# Worked Rounds in Binder Design: Three Helices on a Mitochondrial Translocase Subunit

## The starting design and how it sits

The target is a mitochondrial import inner membrane translocase subunit, a largely helical protein from animals.

Target sequence: MDSPPSTGRLTGAQREELIEQVKQQVAIATAQELLTKISEKCFKKCIAKPSSSLDSSEQKCIAMCMDRYMDSWNLVSKAYSSRIQKESMR

The binder is an 87-residue minibinder.

Starting binder sequence: EEEEEEEEEEEIEELIKELKKDIADARKEAMSLARKQGDDMDEEDVEDITEDINELFEMLVEIFKEVLDGEEDVEELLELLMEMFEA

Modelled complex:
Amino acid sequence: MDSPPSTGRLTGAQREELIEQVKQQVAIATAQELLTKISEKCFKKCIAKPSSSLDSSEQKCIAMCMDRYMDSWNLVSKAYSSRIQKESMR
Amino acid sequence: EEEEEEEEEEEIEELIKELKKDIADARKEAMSLARKQGDDMDEEDVEDITEDINELFEMLVEIFKEVLDGEEDVEELLELLMEMFEA
Repeated sequence: MDSPPSTGRLTGAQREELIEQVKQQVAIATAQELLTKISEKCFKKCIAKPSSSLDSSEQKCIAMCMDRYMDSWNLVSKAYSSRIQKESMR
Repeated sequence: EEEEEEEEEEEIEELIKELKKDIADARKEAMSLARKQGDDMDEEDVEDITEDINELFEMLVEIFKEVLDGEEDVEELLELLMEMFEA
């Protein structure tokens, strides 16, 4: 239902709306993939023996691990954005 | 018309190739910065993140090339890519 149309009859306003929809869909899919990977990595690092619940120490470990992973993602993403911006200015 | 379209696609492919080189350099810089801020981040984890971002970049290029649909303005493609990575 939310598939972007790929036709040759796009106006400027329709094209811009399509691009915004694609940007949002990709951003959501990327965020979901990222969270899945972060959760898997941090769970393995912080949880030695799985149980029905997480204690306070485990919850704190996971939160800190996720924060570090997110910080790294943002740094790498910003470095890519900076390089792309430099290329568009040439 | 067919020859002109092929030239535009070739120009875009060359730009993408140069961006991949610049992004590989940015990857190394980002790994260095991540270590300064994170301190405990595994180098393997940073490489995984960078590889995921590179795959995202290639996917975005393909998607936006289809959305641009014969109005392949290199400048517009770069602007769209930049906006995606800023988000």

The structures are modelled, and each verdict on binding is likewise computed, from how a structure prediction model rates the interface; nothing here is measured.

The binder folds into three helices. Helix 1 meets the target's Tyr80 and Arg83. Helix 2 runs along Tyr69, Trp73 and Val76, then reaches Val22 and Lys23. Helix 3 lies near Ile19, Lys23 and Ile84. The binder is rich in acids, and several of them face the target's lysines and arginines. In each round, mutations are made to the current lead, the best design so far.

## Isoleucine 23 to leucine, glutamine 37 to proline, glutamate 71 to aspartate, leucine 81 to isoleucine

In the starting design, Ile23 on helix 1 rests on the target's Tyr80, and Glu71, in a loop, forms a salt bridge with the target's Arg15. Leu81 on helix 3 only grazes Ile84, and loop residue Gln37 has no lasting contact. Would these four mutations together be a gain or a loss for binding to the target?

Neither one, by prediction, so the starting design remains the current lead. Leu23 and Ile81 keep their predecessors' contacts, and Pro37 makes none. Asp71 loses the salt bridge and sits loosely near Ser6, Thr7 and Arg15, probably because its side chain is shorter.

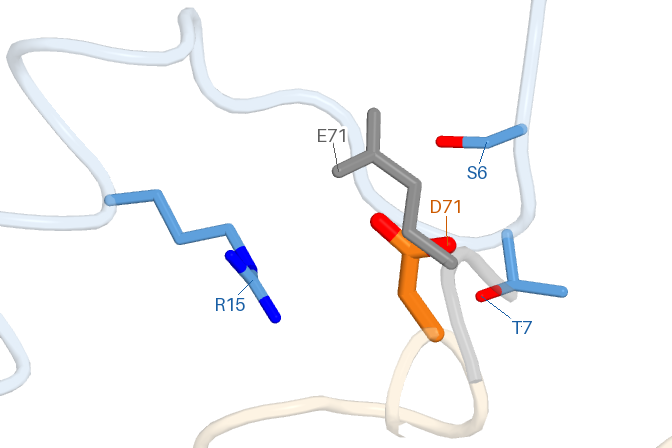
Glutamate 71 to aspartate, with the old side chain gray, the new one orange and the target's Ser6, Thr7 and Arg15 blue. The close-ups each come from a single predicted structure, whose polar contacts are dashed; only those that persist from model to model count as bonds in the text.

## Aspartate 40 to glutamate, phenylalanine 57 to tryptophan, valine 67 to leucine, leucine 68 to phenylalanine

Val67, late in helix 2, packs against the target's Leu18 and Ile19. The other three touch the target lightly: Asp40 at Arg68, Phe57 at Ile84 and Leu68 at Arg15. Does this set of mutations leave binding unchanged?

No, predicted binding goes down, and the lead stays as it was. The model gives no trustworthy placement for the variant, so there are no new contacts to read. Three of the mutations enlarge greasy side chains, and crowding is a possible cause, but the round cannot say which one matters.

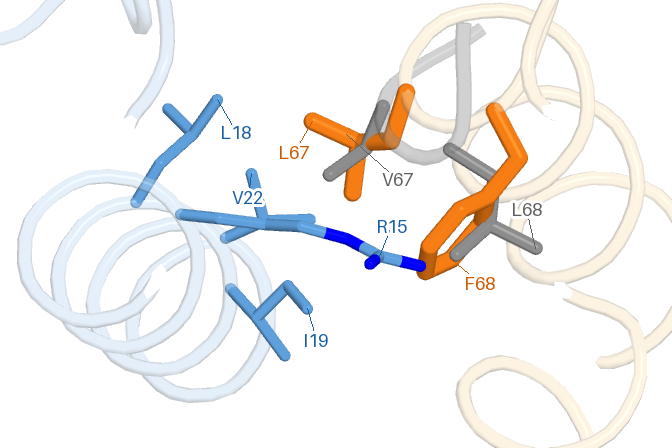
Valine 67 to leucine and leucine 68 to phenylalanine, laid onto the earlier design's pose, with the target's Arg15, Leu18, Ile19 and Val22.

## Glutamate 18 to glutamine

Glu18 on helix 1 lies close to the target's Glu87, with only slight contact. Comment on whether glutamate 18 to glutamine favours or disfavours binding to the target.

It does neither, according to the prediction, and the lead is unchanged. Gln18 now leans on the target's Arg83, and the binder's Gln37 gains a hydrogen bond to Arg68. In exchange, Ile63 loses Val22 and Val67 loses Leu18. These gains and losses may simply offset each other.

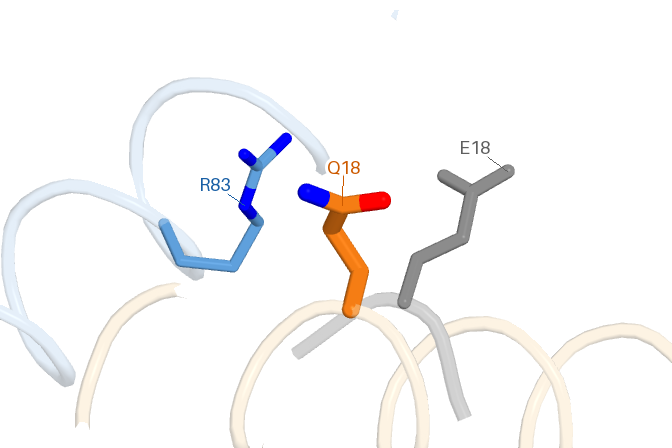
Glutamate 18 to glutamine, with the old binder laid onto the new pose and the target's Arg83 drawn.

## Alanine 26 to glutamine, methionine 41 to alanine, leucine 80 to glutamate, glutamate 83 to methionine

Ala26 on helix 1 brushes the target's Ala79. Met41, in a loop, covers Arg68 and Tyr69. On helix 3, Leu80 packs on Ile19 and Glu83 forms a salt bridge with Lys23. Does changing all four make this binder stickier to the target?

No, less sticky, the model predicts, and the lead stands. No reliable pose comes back. Placing a charged glutamate where leucine met greasy Ile19 is a plausible handicap, but with four mutations at once the blame cannot be assigned.

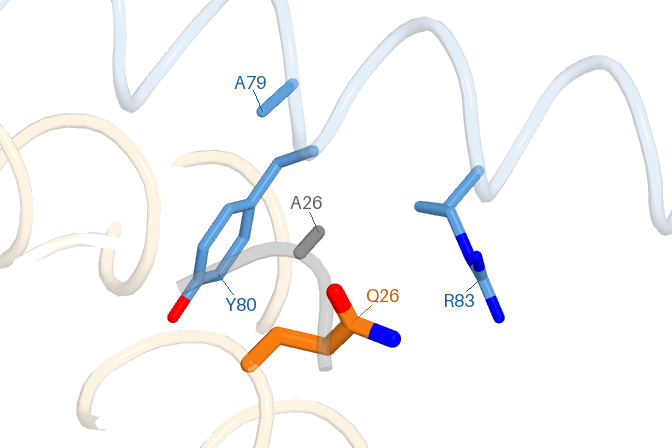
Alanine 26 to glutamine, laid onto the earlier design's pose, with the target's Ala79, Tyr80 and Arg83.

## Aspartate 22 to phenylalanine, alanine 26 to phenylalanine, leucine 81 to valine, methionine 84 to aspartate

Asp22 on helix 1 packs on the target's Arg83 and pairs with its charge. Ala26 lightly meets Ala79, Leu81 lightly meets Ile84, and Met84 on helix 3 packs on Lys23 and Val26. Do these mutations help or hurt?

They hurt, as predicted, and the lead does not move. Again the variant has no dependable placement. Losing the negative charge opposite Arg83 is one likely cost among several that this round cannot separate.

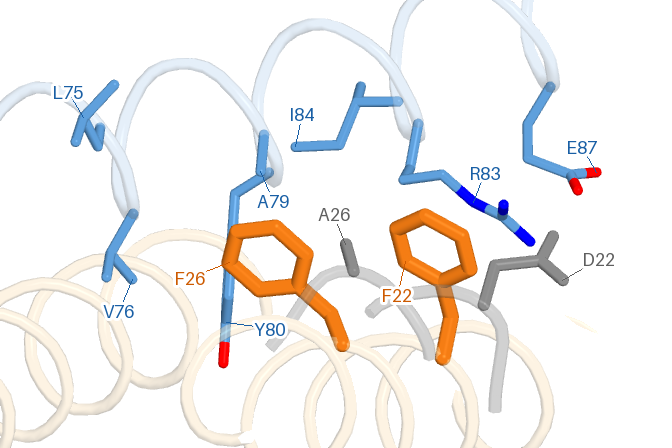
Aspartate 22 and alanine 26, both to phenylalanine, laid onto the earlier design's pose, with the target's Leu75, Val76, Ala79, Tyr80, Arg83, Ile84 and Glu87.

## Isoleucine 23 to leucine, isoleucine 49 to alanine, isoleucine 53 to histidine, aspartate 73 to threonine

Ile23 rests on the target's Tyr80. In helix 2, Ile49 packs on Tyr69, Ser72, Trp73 and Val76, while Ile53 packs on Trp73, Val76, Ser77 and Tyr80. Asp73, in a loop, touches nothing steadily. Would this variant outcompete the current lead for the target?

Yes, plausibly it would, and by a large predicted margin. All four mutations carry forward in a new lead. His53 keeps every packing partner and adds a hydrogen bond to Ser77. Ala49 keeps only Tyr69 and Val76, Leu23 adds Arg83, and Thr73 stays idle. On helix 1, Ala26 now packs on Tyr80, Ala30 on Leu75, and Glu29 pairs with Arg83, though Asp22 loses its own salt bridge there. Ile63 and Val67 also lose contacts, with Val22 and Ile19. A polar, aromatic histidine plausibly suits a site with both Ser77 and Trp73, but its share of the gain is not isolated.

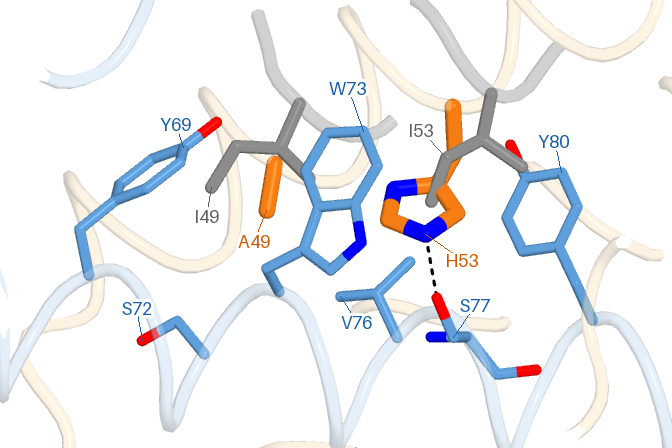
Isoleucine 53 to histidine and isoleucine 49 to alanine, with the target's Tyr69, Ser72, Trp73, Val76, Ser77 and Tyr80.

## Valine 46 to isoleucine, alanine 49 to glutamate, phenylalanine 64 to alanine, glutamate 83 to histidine

In the current lead, Val46 skims the target's Ser72 and Val76, Ala49 packs on Tyr69 and Val76, Phe64 packs on Lys23, and Glu83 forms a salt bridge with Lys23. Would this combination be a gain or a loss for binding to the target?

A loss, and a large one by prediction; the lead is kept. Glu49 does find a salt bridge with Arg68 and still touches Tyr69, but Ile46 and Ala64 have no firm contact and His83 only nears Lys23. The whole binder shifts, and helix 1 gives up Ala26 on Tyr80, Ala30 on Leu75 and the Glu29 pairing with Arg83. One new salt bridge apparently does not repay these losses.

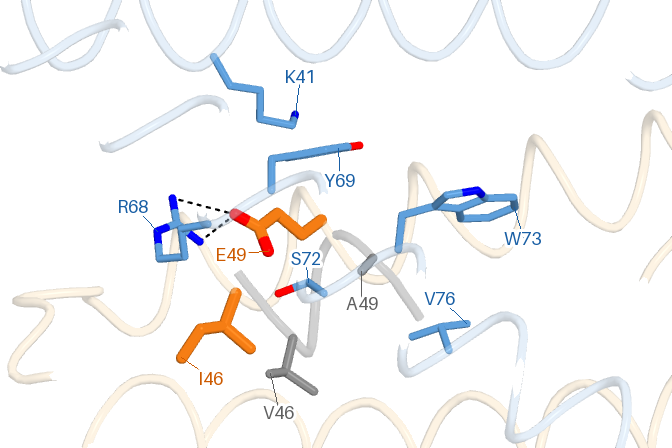
Alanine 49 to glutamate and valine 46 to isoleucine, with the target's Lys41, Arg68, Tyr69, Ser72, Trp73 and Val76.

## Leucine 15 to tyrosine, leucine 19 to isoleucine, alanine 34 to isoleucine, aspartate 48 to alanine

On helix 1, Leu15 packs on the target's Glu87, Leu19 on Ile84 and Glu87, and Ala34 lies lightly by Leu75. On helix 2, Asp48 forms a salt bridge with Lys41. Does this set leave binding unchanged?

No, predicted binding goes down, and far down; the lead holds. The variant's pose cannot be trusted. Removing the acid that faces Lys41 probably costs something, but the other three mutations may matter as much.

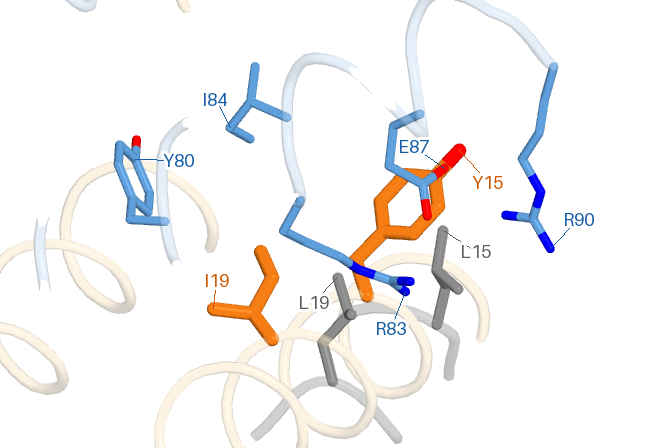
Leucine 19 to isoleucine and leucine 15 to tyrosine, with the target's Tyr80, Arg83, Ile84, Glu87 and Arg90.

## Methionine 41 to tyrosine

Met41, in the loop between helices 1 and 2, now packs on the target's Asp71, Ser72 and Leu75. Comment on whether methionine 41 to tyrosine favours or disfavours binding to the target.

It favours binding, the prediction says, and Tyr41 joins the lead. Acting alone, it earns the credit. Yet it touches the same three residues as before, so contacts explain little. Tyrosine's mix of ring and hydroxyl may suit a patch that is part polar, part greasy. Elsewhere, Asp22 gains Tyr80, Arg83 and Glu87, while Leu15, Leu19 and Ala49 each lose a contact.

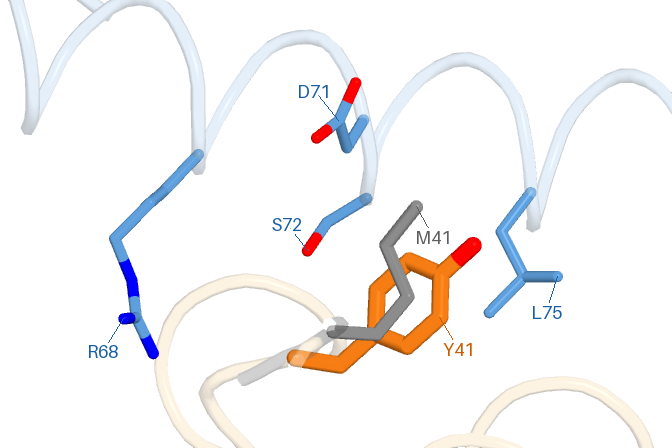
Methionine 41 to tyrosine, with the target's Arg68, Asp71, Ser72 and Leu75.

## Leucine 80 to valine

Leu80 on helix 3 packs on the target's Ile19, Val22 and Lys23. Does leucine 80 to valine make this binder stickier to the target?

No, about equally sticky in the model's view, so leucine stays in the lead. The smaller Val80 keeps Ile19 and Val22 but drops Lys23. Neighbouring Glu79 takes up Lys23 with a salt bridge, which may compensate, while Met59 loses Ala29.

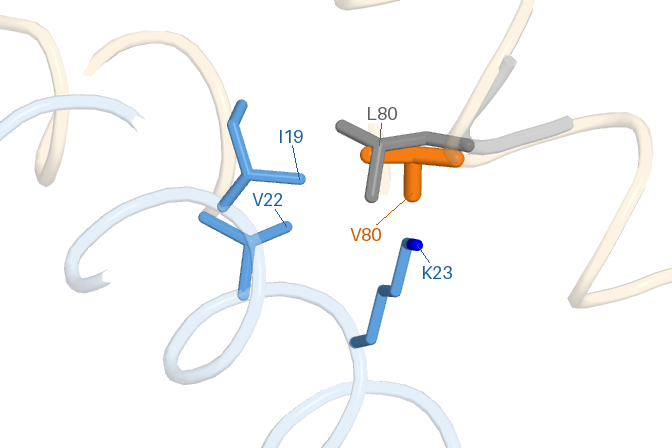
Leucine 80 to valine, with the target's Ile19, Val22 and Lys23.

## Aspartate 40 to lysine, glutamate 83 to phenylalanine

Asp40, in the loop, has no steady partner. Glu83 on helix 3 packs on the target's Lys23 and forms a salt bridge with it. Does this pair of mutations help or hurt?

It helps, by prediction, and both mutations enter the lead. Phe83 gives up the charge pairing but packs on Lys23 and Ala27, while Glu79 picks up a salt bridge with that same lysine. Phe85 gains Trp73, and Lys40 lightly meets Asp71. Ala49 loses Ser72 and Ile63 loses Val26. The likely benefit is greasy contact added without leaving Lys23 unpaired, though the two mutations are not tested apart.

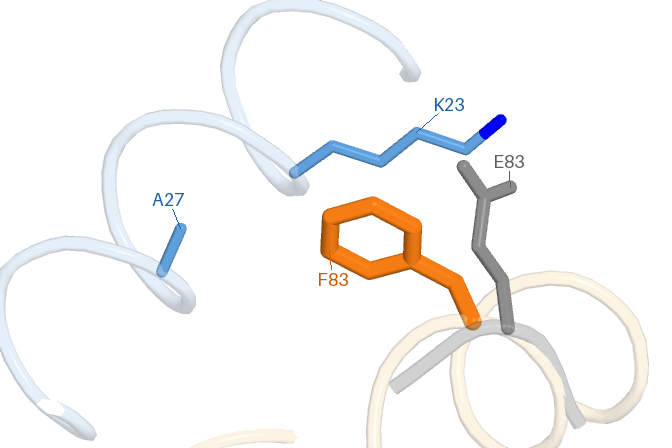
Glutamate 83 to phenylalanine, with the target's Lys23 and Ala27.

## Glutamate 71 to valine

Glu71 looks busy: it packs on the target's Gly8 and Leu10, its side chain bonds to the backbone of Arg9, and it holds Arg15 through both a salt bridge and a backbone hydrogen bond. Would the glutamate 71 to valine variant outcompete the current lead for the target?

Plausibly not; the two look evenly matched in the prediction, and glutamate stays. Val71 merely grazes Arg15. Leu68 gains a backbone hydrogen bond to Arg15 and Asp52 a salt bridge with Lys37, which may make up for part of the loss. Leu15 also gains Glu87, while Met59, Leu60 and Ile63 each lose a contact.

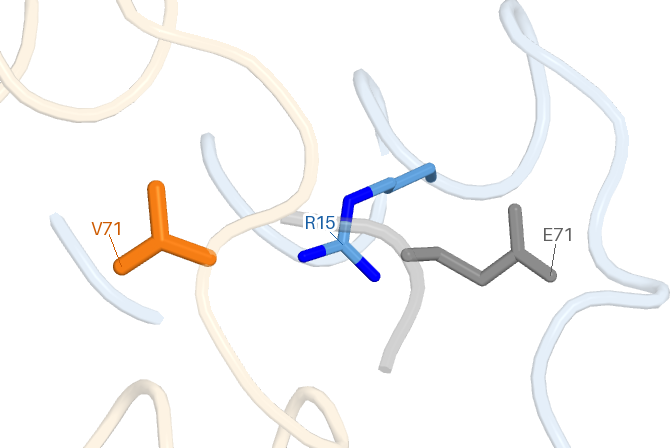
Glutamate 71 to valine, with the old binder laid onto the new pose and the target's Arg15 drawn.

## Aspartate 52 to leucine, isoleucine 63 to leucine, glycine 70 to proline, methionine 82 to leucine

Asp52 on helix 2 packs on the target's Lys37 and Trp73 and hydrogen-bonds to Tyr69. Ile63 packs on Val22 and Gln25, Met82 on Gln85, and Gly70 on nothing. Would these four mutations be a gain or a loss for binding to the target?

A gain, the model predicts, and all four are carried forward. Leu52 trades its polar partners for Glu33 and Leu34 while keeping Trp73. Leu82 adds Ser81 and Ile84, Leu63 holds its ground, and Pro70 stays free. Met59 and Phe83 both gain Val26. Against this, Tyr41 loses Ser72, and Asp42 and Asp45 lose salt bridges with Lys45. Wider greasy contact is the probable reason, shared among mutations that are not separated.

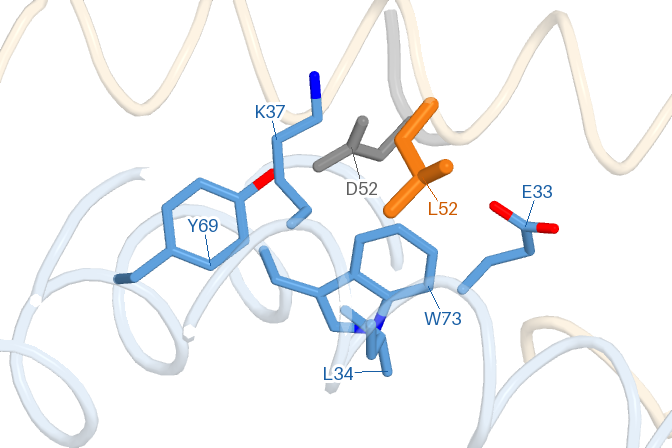
Aspartate 52 to leucine, with the target's Glu33, Leu34, Lys37, Tyr69 and Trp73.

## Leucine 23 to glutamate, alanine 26 to histidine, glutamate 44 to arginine, glutamate 79 to aspartate

Leu23 packs on the target's Tyr80, and Ala26 on Ala79 and Tyr80. Glu44 forms a salt bridge with Lys41, and Glu79 with Lys23. Does this set leave binding unchanged?

No, predicted binding goes down by a large step, and the lead stays. Glu23, Arg44 and Asp79 all end without a firm contact; His26 touches Tyr80 and Arg83. Glu29 loses its salt bridge with Arg83, though Asp22 gains one. Arginine opposite Lys41 sets like charges near each other, a likely part of the damage, but only a part.

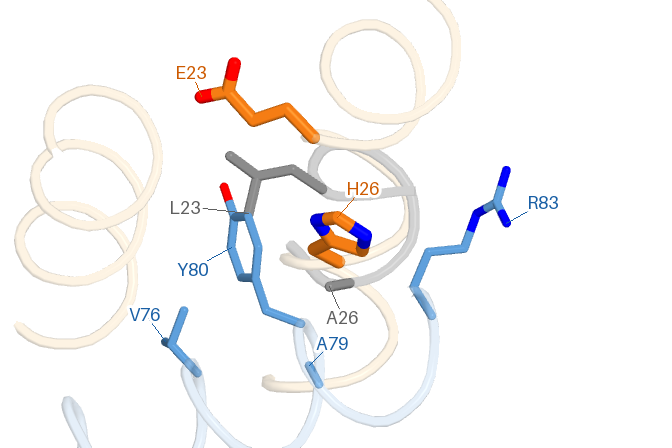
Alanine 26 to histidine and leucine 23 to glutamate, with the target's Val76, Ala79, Tyr80 and Arg83.

## Arginine 27 to alanine, aspartate 39 to glycine

Arg27 on helix 1 has no steady contact. Asp39, in the loop, makes a hydrogen bond to the target's Arg68 through its backbone. Comment on whether this pair favours or disfavours binding to the target.

It does neither, by prediction, and the lead is kept. Gly39 loses the hydrogen bond and Ala27 barely reaches Tyr80. Asp25 gains a salt bridge with Arg83, while Asp22 loses its contacts with Tyr80 and Arg83. This exchange may explain the even result.

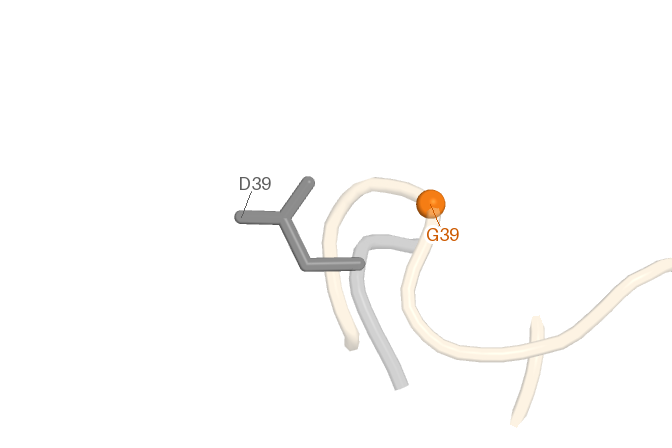
Aspartate 39 to glycine, where no target residue is close enough to be drawn.

## Alanine 49 to histidine, leucine 81 to asparagine

Ala49 on helix 2 packs on the target's Trp73, and Leu81 on helix 3 packs on Ile84. Does this pair make the binder stickier to the target?

No, far less sticky, the model predicts, and the lead survives. On paper His49 does more: it packs on Tyr69, Ser72, Trp73 and Val76, and its side chain bonds to the backbone of Tyr69 and Trp73. Asn81 still meets Ile84. Helix 1 loses Asp22 on Tyr80 and Arg83, and Leu19's backbone hydrogen bond to Tyr80. The local contacts do not explain so large a drop.

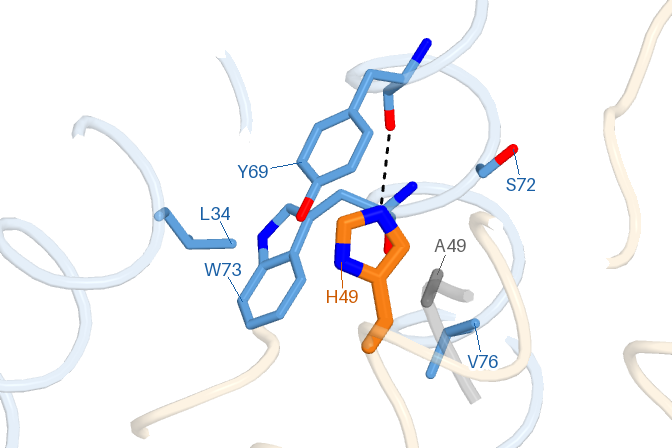
Alanine 49 to histidine, with the target's Leu34, Tyr69, Ser72, Trp73 and Val76.

## The best design

The overall best is the lead formed when leucine 52, leucine 63, proline 70 and leucine 82 came in. It is predicted to bind far better than the starting design.

Final binder sequence: EEEEEEEEEEEIEELIKELKKDLADARKEAMSLARKQGDKYDEEDVEDATELHNELFEMLVELFKEVLDPEETVEELLELLLFMFEA

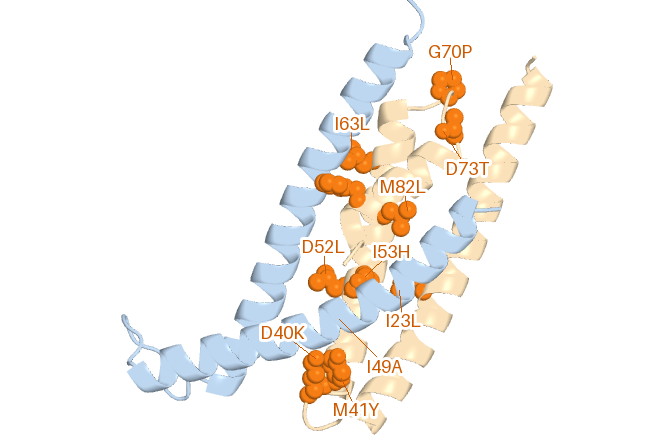
The whole final complex, with the target pale blue, the binder pale orange and the side chains that differ from the start as orange spheres.

## What this target wants from a binder

The predictions favor a greasy core with acids around it. Along the target's Trp73, they favor leucine at binder position 52 and histidine at 53, where Ser77 offers a polar partner; both arrived in company, so their separate worth is unproven. Position 49 seems to want small alanine: glutamate and histidine each appear in sets that fall far behind, even though both gain contacts.

On helix 1, leucine at 23 and alanine at 26 suit Tyr80. Larger residues at 26 appear only in losing sets, never alone. At 41, tyrosine has the clearest support, since it was tried by itself.

On helix 3, phenylalanine at 83 fits beside Lys23 while Glu79 supplies the charge. Position 80 accepts leucine or valine, but glutamate there belongs to a losing set.

Acids at 44 and 48 suit Lys41, and those at 22 and 29 suit Arg83; keeping them is the cautious choice. Not every salt bridge is vital, though: replacing Glu71 opposite Arg15 changes little. The main things to avoid are charge in the greasy contacts, bulk at 26 or 49, and judging a mutation by its new contacts alone.